Substitutions in a minibinder against a Bacillaceae cell wall hydrolase

Target, a cell wall hydrolase from Bacillaceae (possibly a single domain): MKESSSTDNRFIKEEEKKLLARLVQAEAKGEPFEGKVAVADVVLNRVEHEQFPDTVKDVIYQKNAFEPVQNGSINEQASNEAVQAVETALIDKEQNEEFLYFYNPETATSQWIFSREVVKKIGNHAFAI

Starting binder: MTEEELEALLEAVEARMDENQRIGRRIVDRGDPADRPYLDYLLYMLIRLRVIRKKIRRAIRRLRQ

A model of the two together, with the target as the first chain:
């Protein structure tokens, strides 16, 4: 028998927002608030891009997309600032900035990521198309 | 659906997203905790509307090929 309820839908929507906040915490701990918002924006921009999965959950769990999924830090509780950054990313009007990648230029080793067009730098992260 | 119908739906979805963002920003600026359930609803709908917008854009692209 198929079960459905409004409670189930509310739980699912809250889980995706919370999941995104945990990713922001793991990827941008110690970054300025604008940098945390930009990390959330990468995920949201991917959700809308045809080359990426359609949901926040599927984007975050895409194979090899985010180290915190692989090393387990995605399971750590998000700070209030990370939650607020996700809410800001959702509420603020979208800009024409459609960056799909971010990396730390001091630690990254991928030649492919270095070939991407950097469109914004915030804190320790470069944000690229 | 026709391309014209899909374009009308896209405009409606984008208008709803704009309105939800405007209201959400006002709620955040006011900071009244009584508004929290409504803010959560707006945030949920913004996630859903992004998915819907992507699907409409995909359908339009397929018609233009």
């Amino acid at each position: 028998m198929k079960e459905s309820s409004s409670t189930d839908n509310r739980f699912i929507k809250e889980e995706e927002k919370k999941l995104l906040a945990r990713l922001v915490q793991a990827e941008a701990k110690g970054e300025p608030f604008e940098g945390k918002v930009a990390v959330a924006d990468v995920v949201l921009n991917r959700v809308e891009h045809e080359q990426f999965p359609d949901t926040v959950k599927d984007v975050i769990y895409q194979k090899n997309a985010f180290e915190p999924v692989q090393n387990g830090s995605i399971n750590e509780q998000a700070s209030n600032e990370a939650v607020q950054a996700v809410e800001t990313a959702l509420i603020d009007k979208e800009q024409n900035e459609e960056f799909l990648y971010f990396y730390n230029p001091e630690t990254a080793t991928s030649q492919w990521i270095f070939s991407r067009e950097v469109v914004k730098k915030i804190g320790n992260h470069a944000f690229a198309i | 659906m026709t391309e014209e119908e899909l374009e009308a739906l896209l405009e409606a979805v984008e208008a709803r997203m704009d309105e939800n963002q405007r209201i959400g920003r006002r709620i955040v600026d006011r900071g009244d905790p009584a508004d929290r359930p409504y803010l959560d609803y707006l945030l949920y709908m913004l996630i859903r509307l992004r998915v819907i917008r992507k699907k409409i854009r995909r359908a339009i692209r397929r018609l233009r090929q």

All structures and binding changes described here are computed predictions, not measurements.

Step 1. For the R36→Q/V51→I variant of the starting binder, the predicted verdict is impaired binding. In the binder's second helix, R36 forms a salt bridge with target E87, despite lying near the positive K17. Glutamine removes that repulsion but offers E87 only a hydrogen bond, possibly a poor exchange. Binder residue 51 stays marginal as isoleucine.

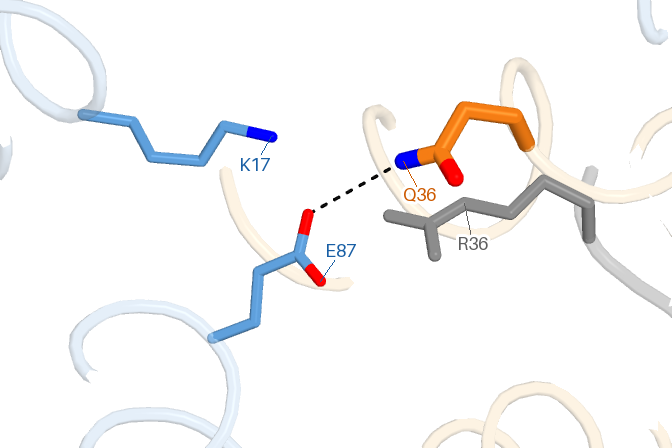
Binder R36→Q is shown with target K17 and E87, with old side chains gray, new ones orange and target residues blue in all close-ups. These views use one predicted model apiece and draw its polar contacts as dashes; the text follows the consensus of the predictions, so the two can differ.

Step 2. The binder bearing G24→P is predicted to hold the target far less well than the baseline, still the starting design. G24, in the first helix, only grazes target I91, and the variant cannot be placed reliably. Proline lacks a backbone amide hydrogen and probably distorts the helix.

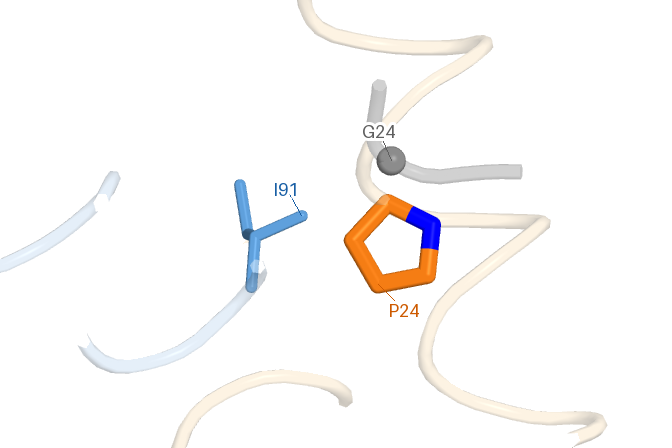
Binder G24→P is shown with target I91.

Step 3. With D18→E/R25→E, predicted binding goes down. In the binder's first helix, residue 25 still rests against target I91 but loses its salt bridge to D92, and residue 18 loses a faint contact with target K93. Reversing a charge near an aspartate is a plausible cause.

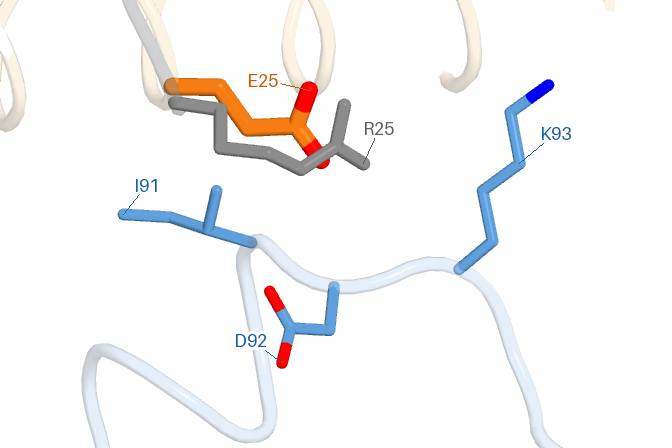
Binder R25→E is shown with target I91, D92 and K93.

Step 4. The computed affinity of I47→V/R61→S comes out far behind the baseline. The smaller valine still meets target L90, but serine gives up the packing and salt bridge that binder R61 makes with target E50. Binder R50 also loses its bridge to target E94. Lost charge pairing may matter, though neither substitution is tested alone.

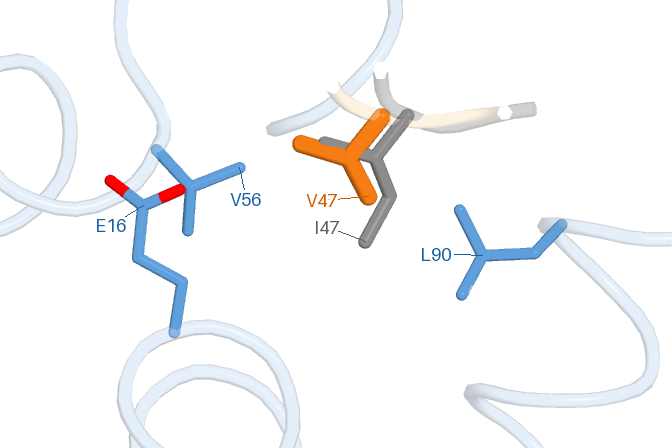
Binder I47→V is shown with target E16, V56 and L90.

Step 5. R57→V is predicted to weaken the interaction. Binder R57 pairs with E48 on a target helix, whereas the short, neutral valine makes no lasting contact. Binder R50 and R53 also lose their bridges to target E94, suggesting that these second-helix arginines work as a group.

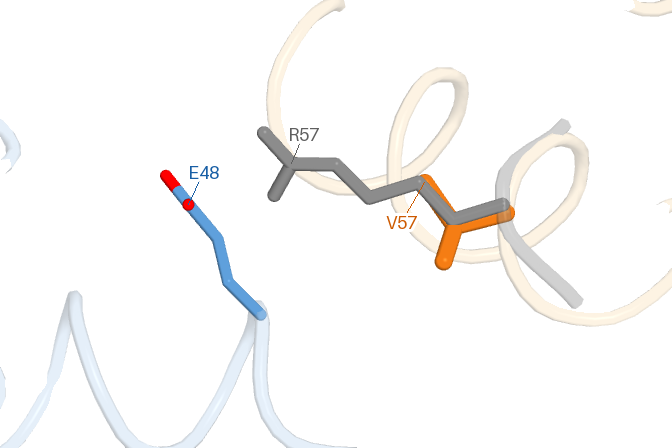
Binder R57→V is shown with target E48.

Step 6. For Y44→T/I47→Y, the modelled verdict is severely impaired binding. Binder Y44 lies against target K13, while threonine only brushes R10. Tyrosine at binder position 47 extends beyond target L90 to F11, I12, L44, V47 and V56, hydrogen-bonding to the V56 backbone. However, binder Q21 loses its hydrogen bond to target L90, and the bridges to target E94 disappear. The bulky ring may shift the binder enough to offset its new contacts.

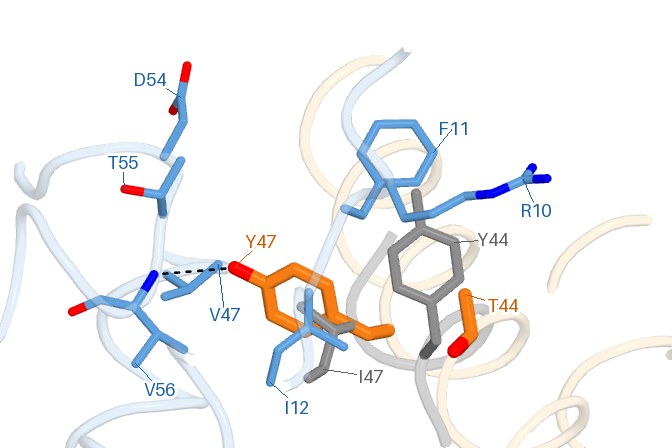
Binder Y44→T/I47→Y is shown with target R10, F11, I12, V47, D54, T55 and V56.

Step 7. The binder bearing R53→S/K54→R is expected to bind much more weakly than the baseline. Binder R53 bridges target E48 and E94, while K54 pairs with target D54 and hydrogen-bonds to the backbone of V47, H49, F52 and P53. The variant has no trustworthy placement, so its contacts are unknown. Serine removes a charge and arginine preserves one, making position 53 the likelier cause.

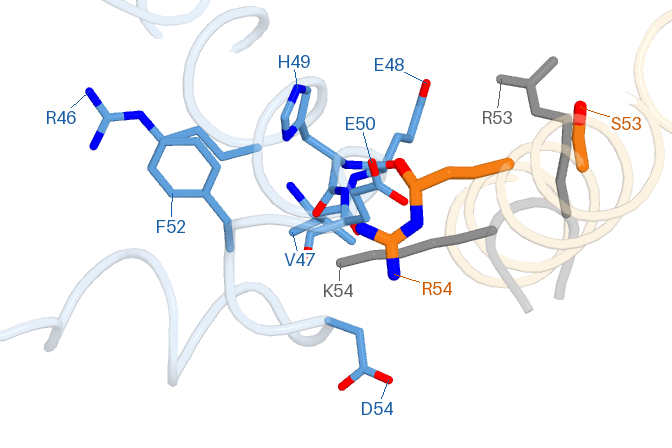
Binder R53→S/K54→R is shown with target R46, V47, E48, H49, E50, F52 and D54.

Step 8. With V28→R alone, predicted binding goes up. Valine in the binder's first helix scarcely reaches target I91, whereas arginine forms a salt bridge with D92 in the adjoining loop, replacing the one from binder R25. Binder L46 gains contact with target L90, and binder R50 settles against the positive target K93. Although the bridges to target E94 are lost, the longer, charged side chain appears to suit this position. The variant becomes the baseline.

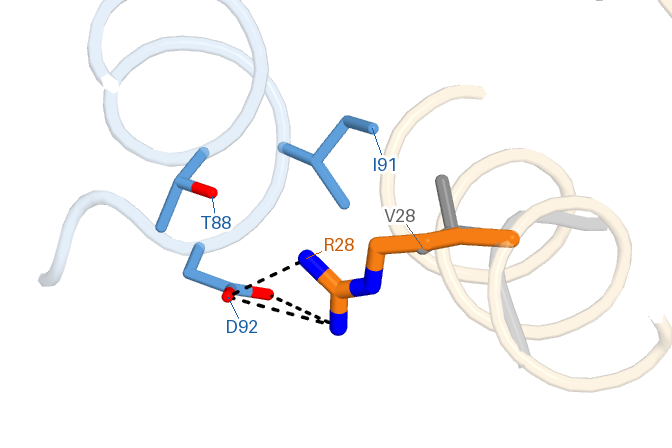
Binder V28→R is shown with target T88, I91 and D92.

Step 9. Against this baseline, the predicted affinity of L46→Y/R53→K falls far short. Tyrosine keeps the contact with target L90 and lysine keeps the bridge to E48, while binder I47 loses contact with target K17 and binder D40 nears the like-charged target E14. These modest changes do not explain so large a drop.

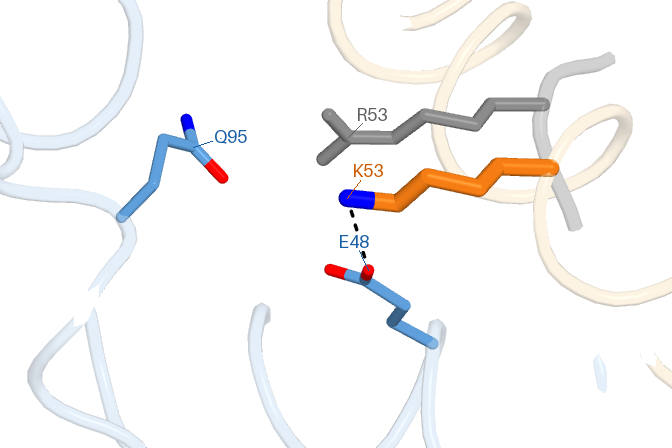
Binder R53→K is shown with target E48 and Q95.

Step 10. R50→N/R58→Q greatly weakens the modelled interaction. Binder R50 lies along target L44, E48 and K93 and pairs with E48; asparagine retains only an uncharged contact with E48. Glutamine loses the bridges from binder R58 to target E50 and D54. Removing positive charge from this acidic surface probably outweighs any relief of repulsion from K93.

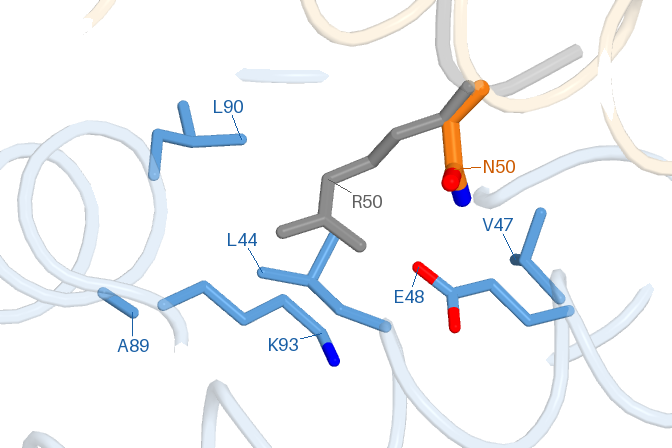
Binder R50→N is shown with target L44, V47, E48, A89, L90 and K93.

Step 11. For R28→N/V51→F, the predicted verdict is greatly impaired binding. Asparagine loses the bridge to target D92 and only skims I91, consistent with the value of arginine seen in step 8. Phenylalanine presses against target D54, a poor partner for a nonpolar ring, and may share the responsibility.

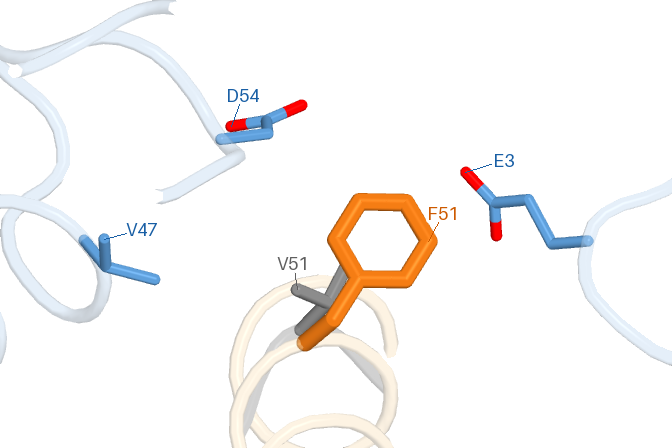
Binder V51→F is shown with target E3, V47 and D54.

Step 12. The binder bearing L39→F/L43→E is computed to bind far worse than the baseline. Phenylalanine at 39 adds contact with target E87 and I91. Binder L43 sits among target K17, E87, L90 and I91; glutamate there pairs with K17 but brings negative charge beside E87 and the two hydrophobic residues, which is probably costly. Binder L46 also parts from target L90.

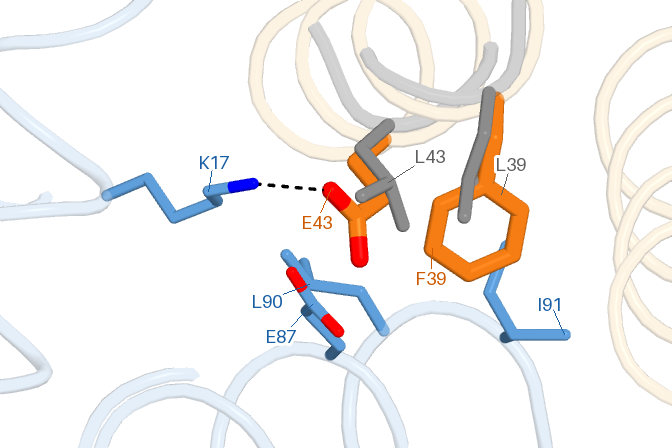
Binder L39→F/L43→E is shown with target K17, E87, L90 and I91.

Step 13. With A15→R/L43→F, predicted binding rises. Binder residue 15 has no persistent target contact in either form. Phenylalanine meets the same target residues as leucine and may cover L90 and I91 more fully, while binder R28 gains contact with target I91. Position 43 is the likelier contributor, but it is not isolated. Both substitutions join the baseline.

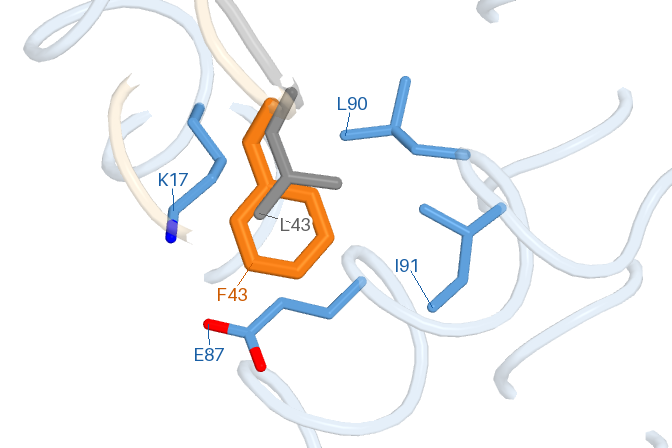
Binder L43→F is shown with target K17, E87, L90 and I91.

Step 14. The expected affinity of D40→N/K54→R comes out ahead of the baseline. Asparagine trades a salt bridge with target K17 for hydrogen bonds to E14 and K17 and removes repulsion from E87, so a neutral amide may suit this mixed-charge patch. Arginine keeps the hydrogen bonds to the target's V47, H49, F52 and P53 backbone, though not the bridge to D54. Binder R50 and R53 regain their bridges to target E94, while binder R58 loses its own to target E50 and D54. Both substitutions are carried forward, and K54→R is evidently tolerated here with R53 present.

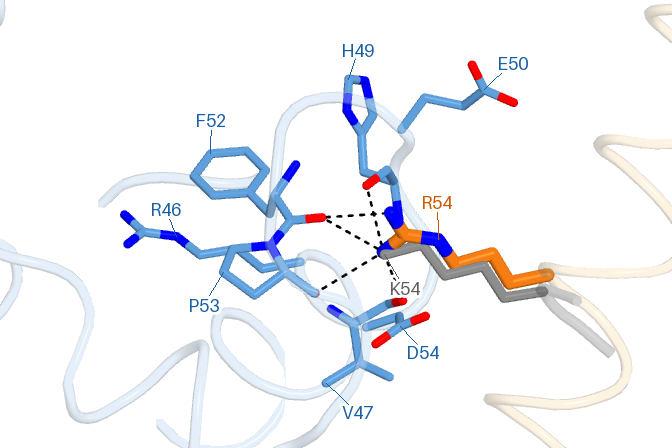
Binder K54→R is shown with target R46, V47, H49, E50, F52, P53 and D54.

Step 15. R54→V/K55→R is predicted to weaken the interaction sharply. Valine still contacts target E48 and D54, but its side chain cannot donate hydrogen bonds to the target backbone. The new R55 and binder R58 both bridge to target D54, which apparently fails to compensate. The baseline is unchanged.

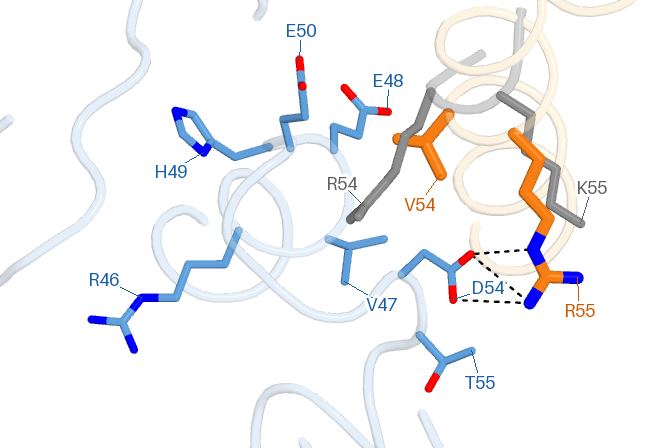
Binder R54→V/K55→R is shown with target R46, V47, E48, H49, E50, D54 and T55.

Step 16. For Q21→F/V51→D, the computed verdict is much poorer binding. Phenylalanine lies against target I91, D92 and K93 but cannot replace the glutamine's hydrogen bonds to the L90 and D92 backbone. Aspartate puts a negative charge at the fringe of target D54, and binder N40 loses its hold on target E14. Either substitution could contribute.

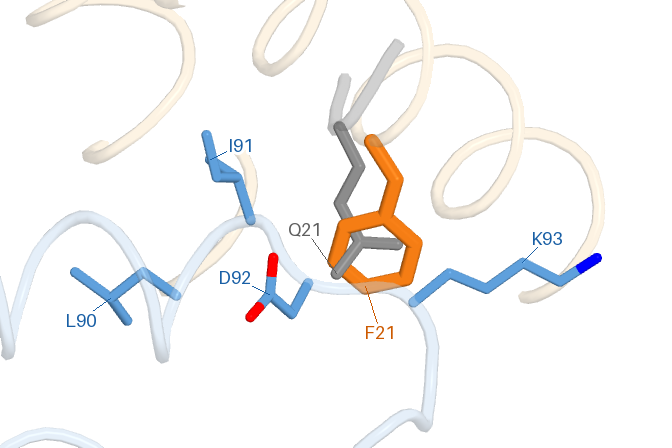
Binder Q21→F is shown with target L90, I91, D92 and K93.

The best design is that of step 14, carrying A15→R/V28→R/D40→N/L43→F/K54→R. It has a confidently modelled interface and is predicted to bind far better than the starting binder.

Final binder: MTEEELEALLEAVERRMDENQRIGRRIRDRGDPADRPYLNYLFYMLIRLRVIRRKIRRAIRRLRQ

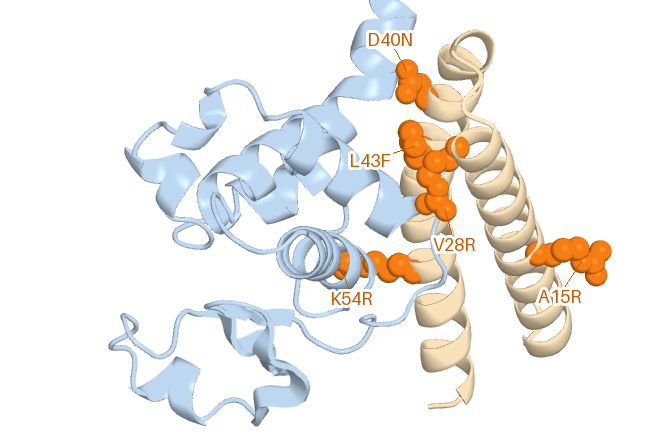
The final complex is shown with the target pale blue, the binder pale orange and side chains that differ from the start as orange spheres.

The predictions favor long, positive side chains facing the target's acidic residues: binder R50, R53 and R57 at target E48 and E94, R58 and R61 at E50, R36 at E87, and R28 at D92, with R25 alongside. They favor hydrophobic cover for target L90 and I91, supplied by binder F43 and I47, with binder Y44 against target K13. Hydrogen-bond donors are preferred where the target backbone is accessible, with binder Q21 at target L90 and D92, and arginine or lysine at binder position 54 for the target stretch from V47 to P53. A neutral amide at binder position 40 appears to suit target E14 and K17.

The predictions disfavor proline at binder position 24 and removal of the interface's positive charges. They also argue against acids at binder positions 25, 43 and 51 and aromatic rings at 21, 46, 47 and 51, although each of these is tested only alongside another substitution.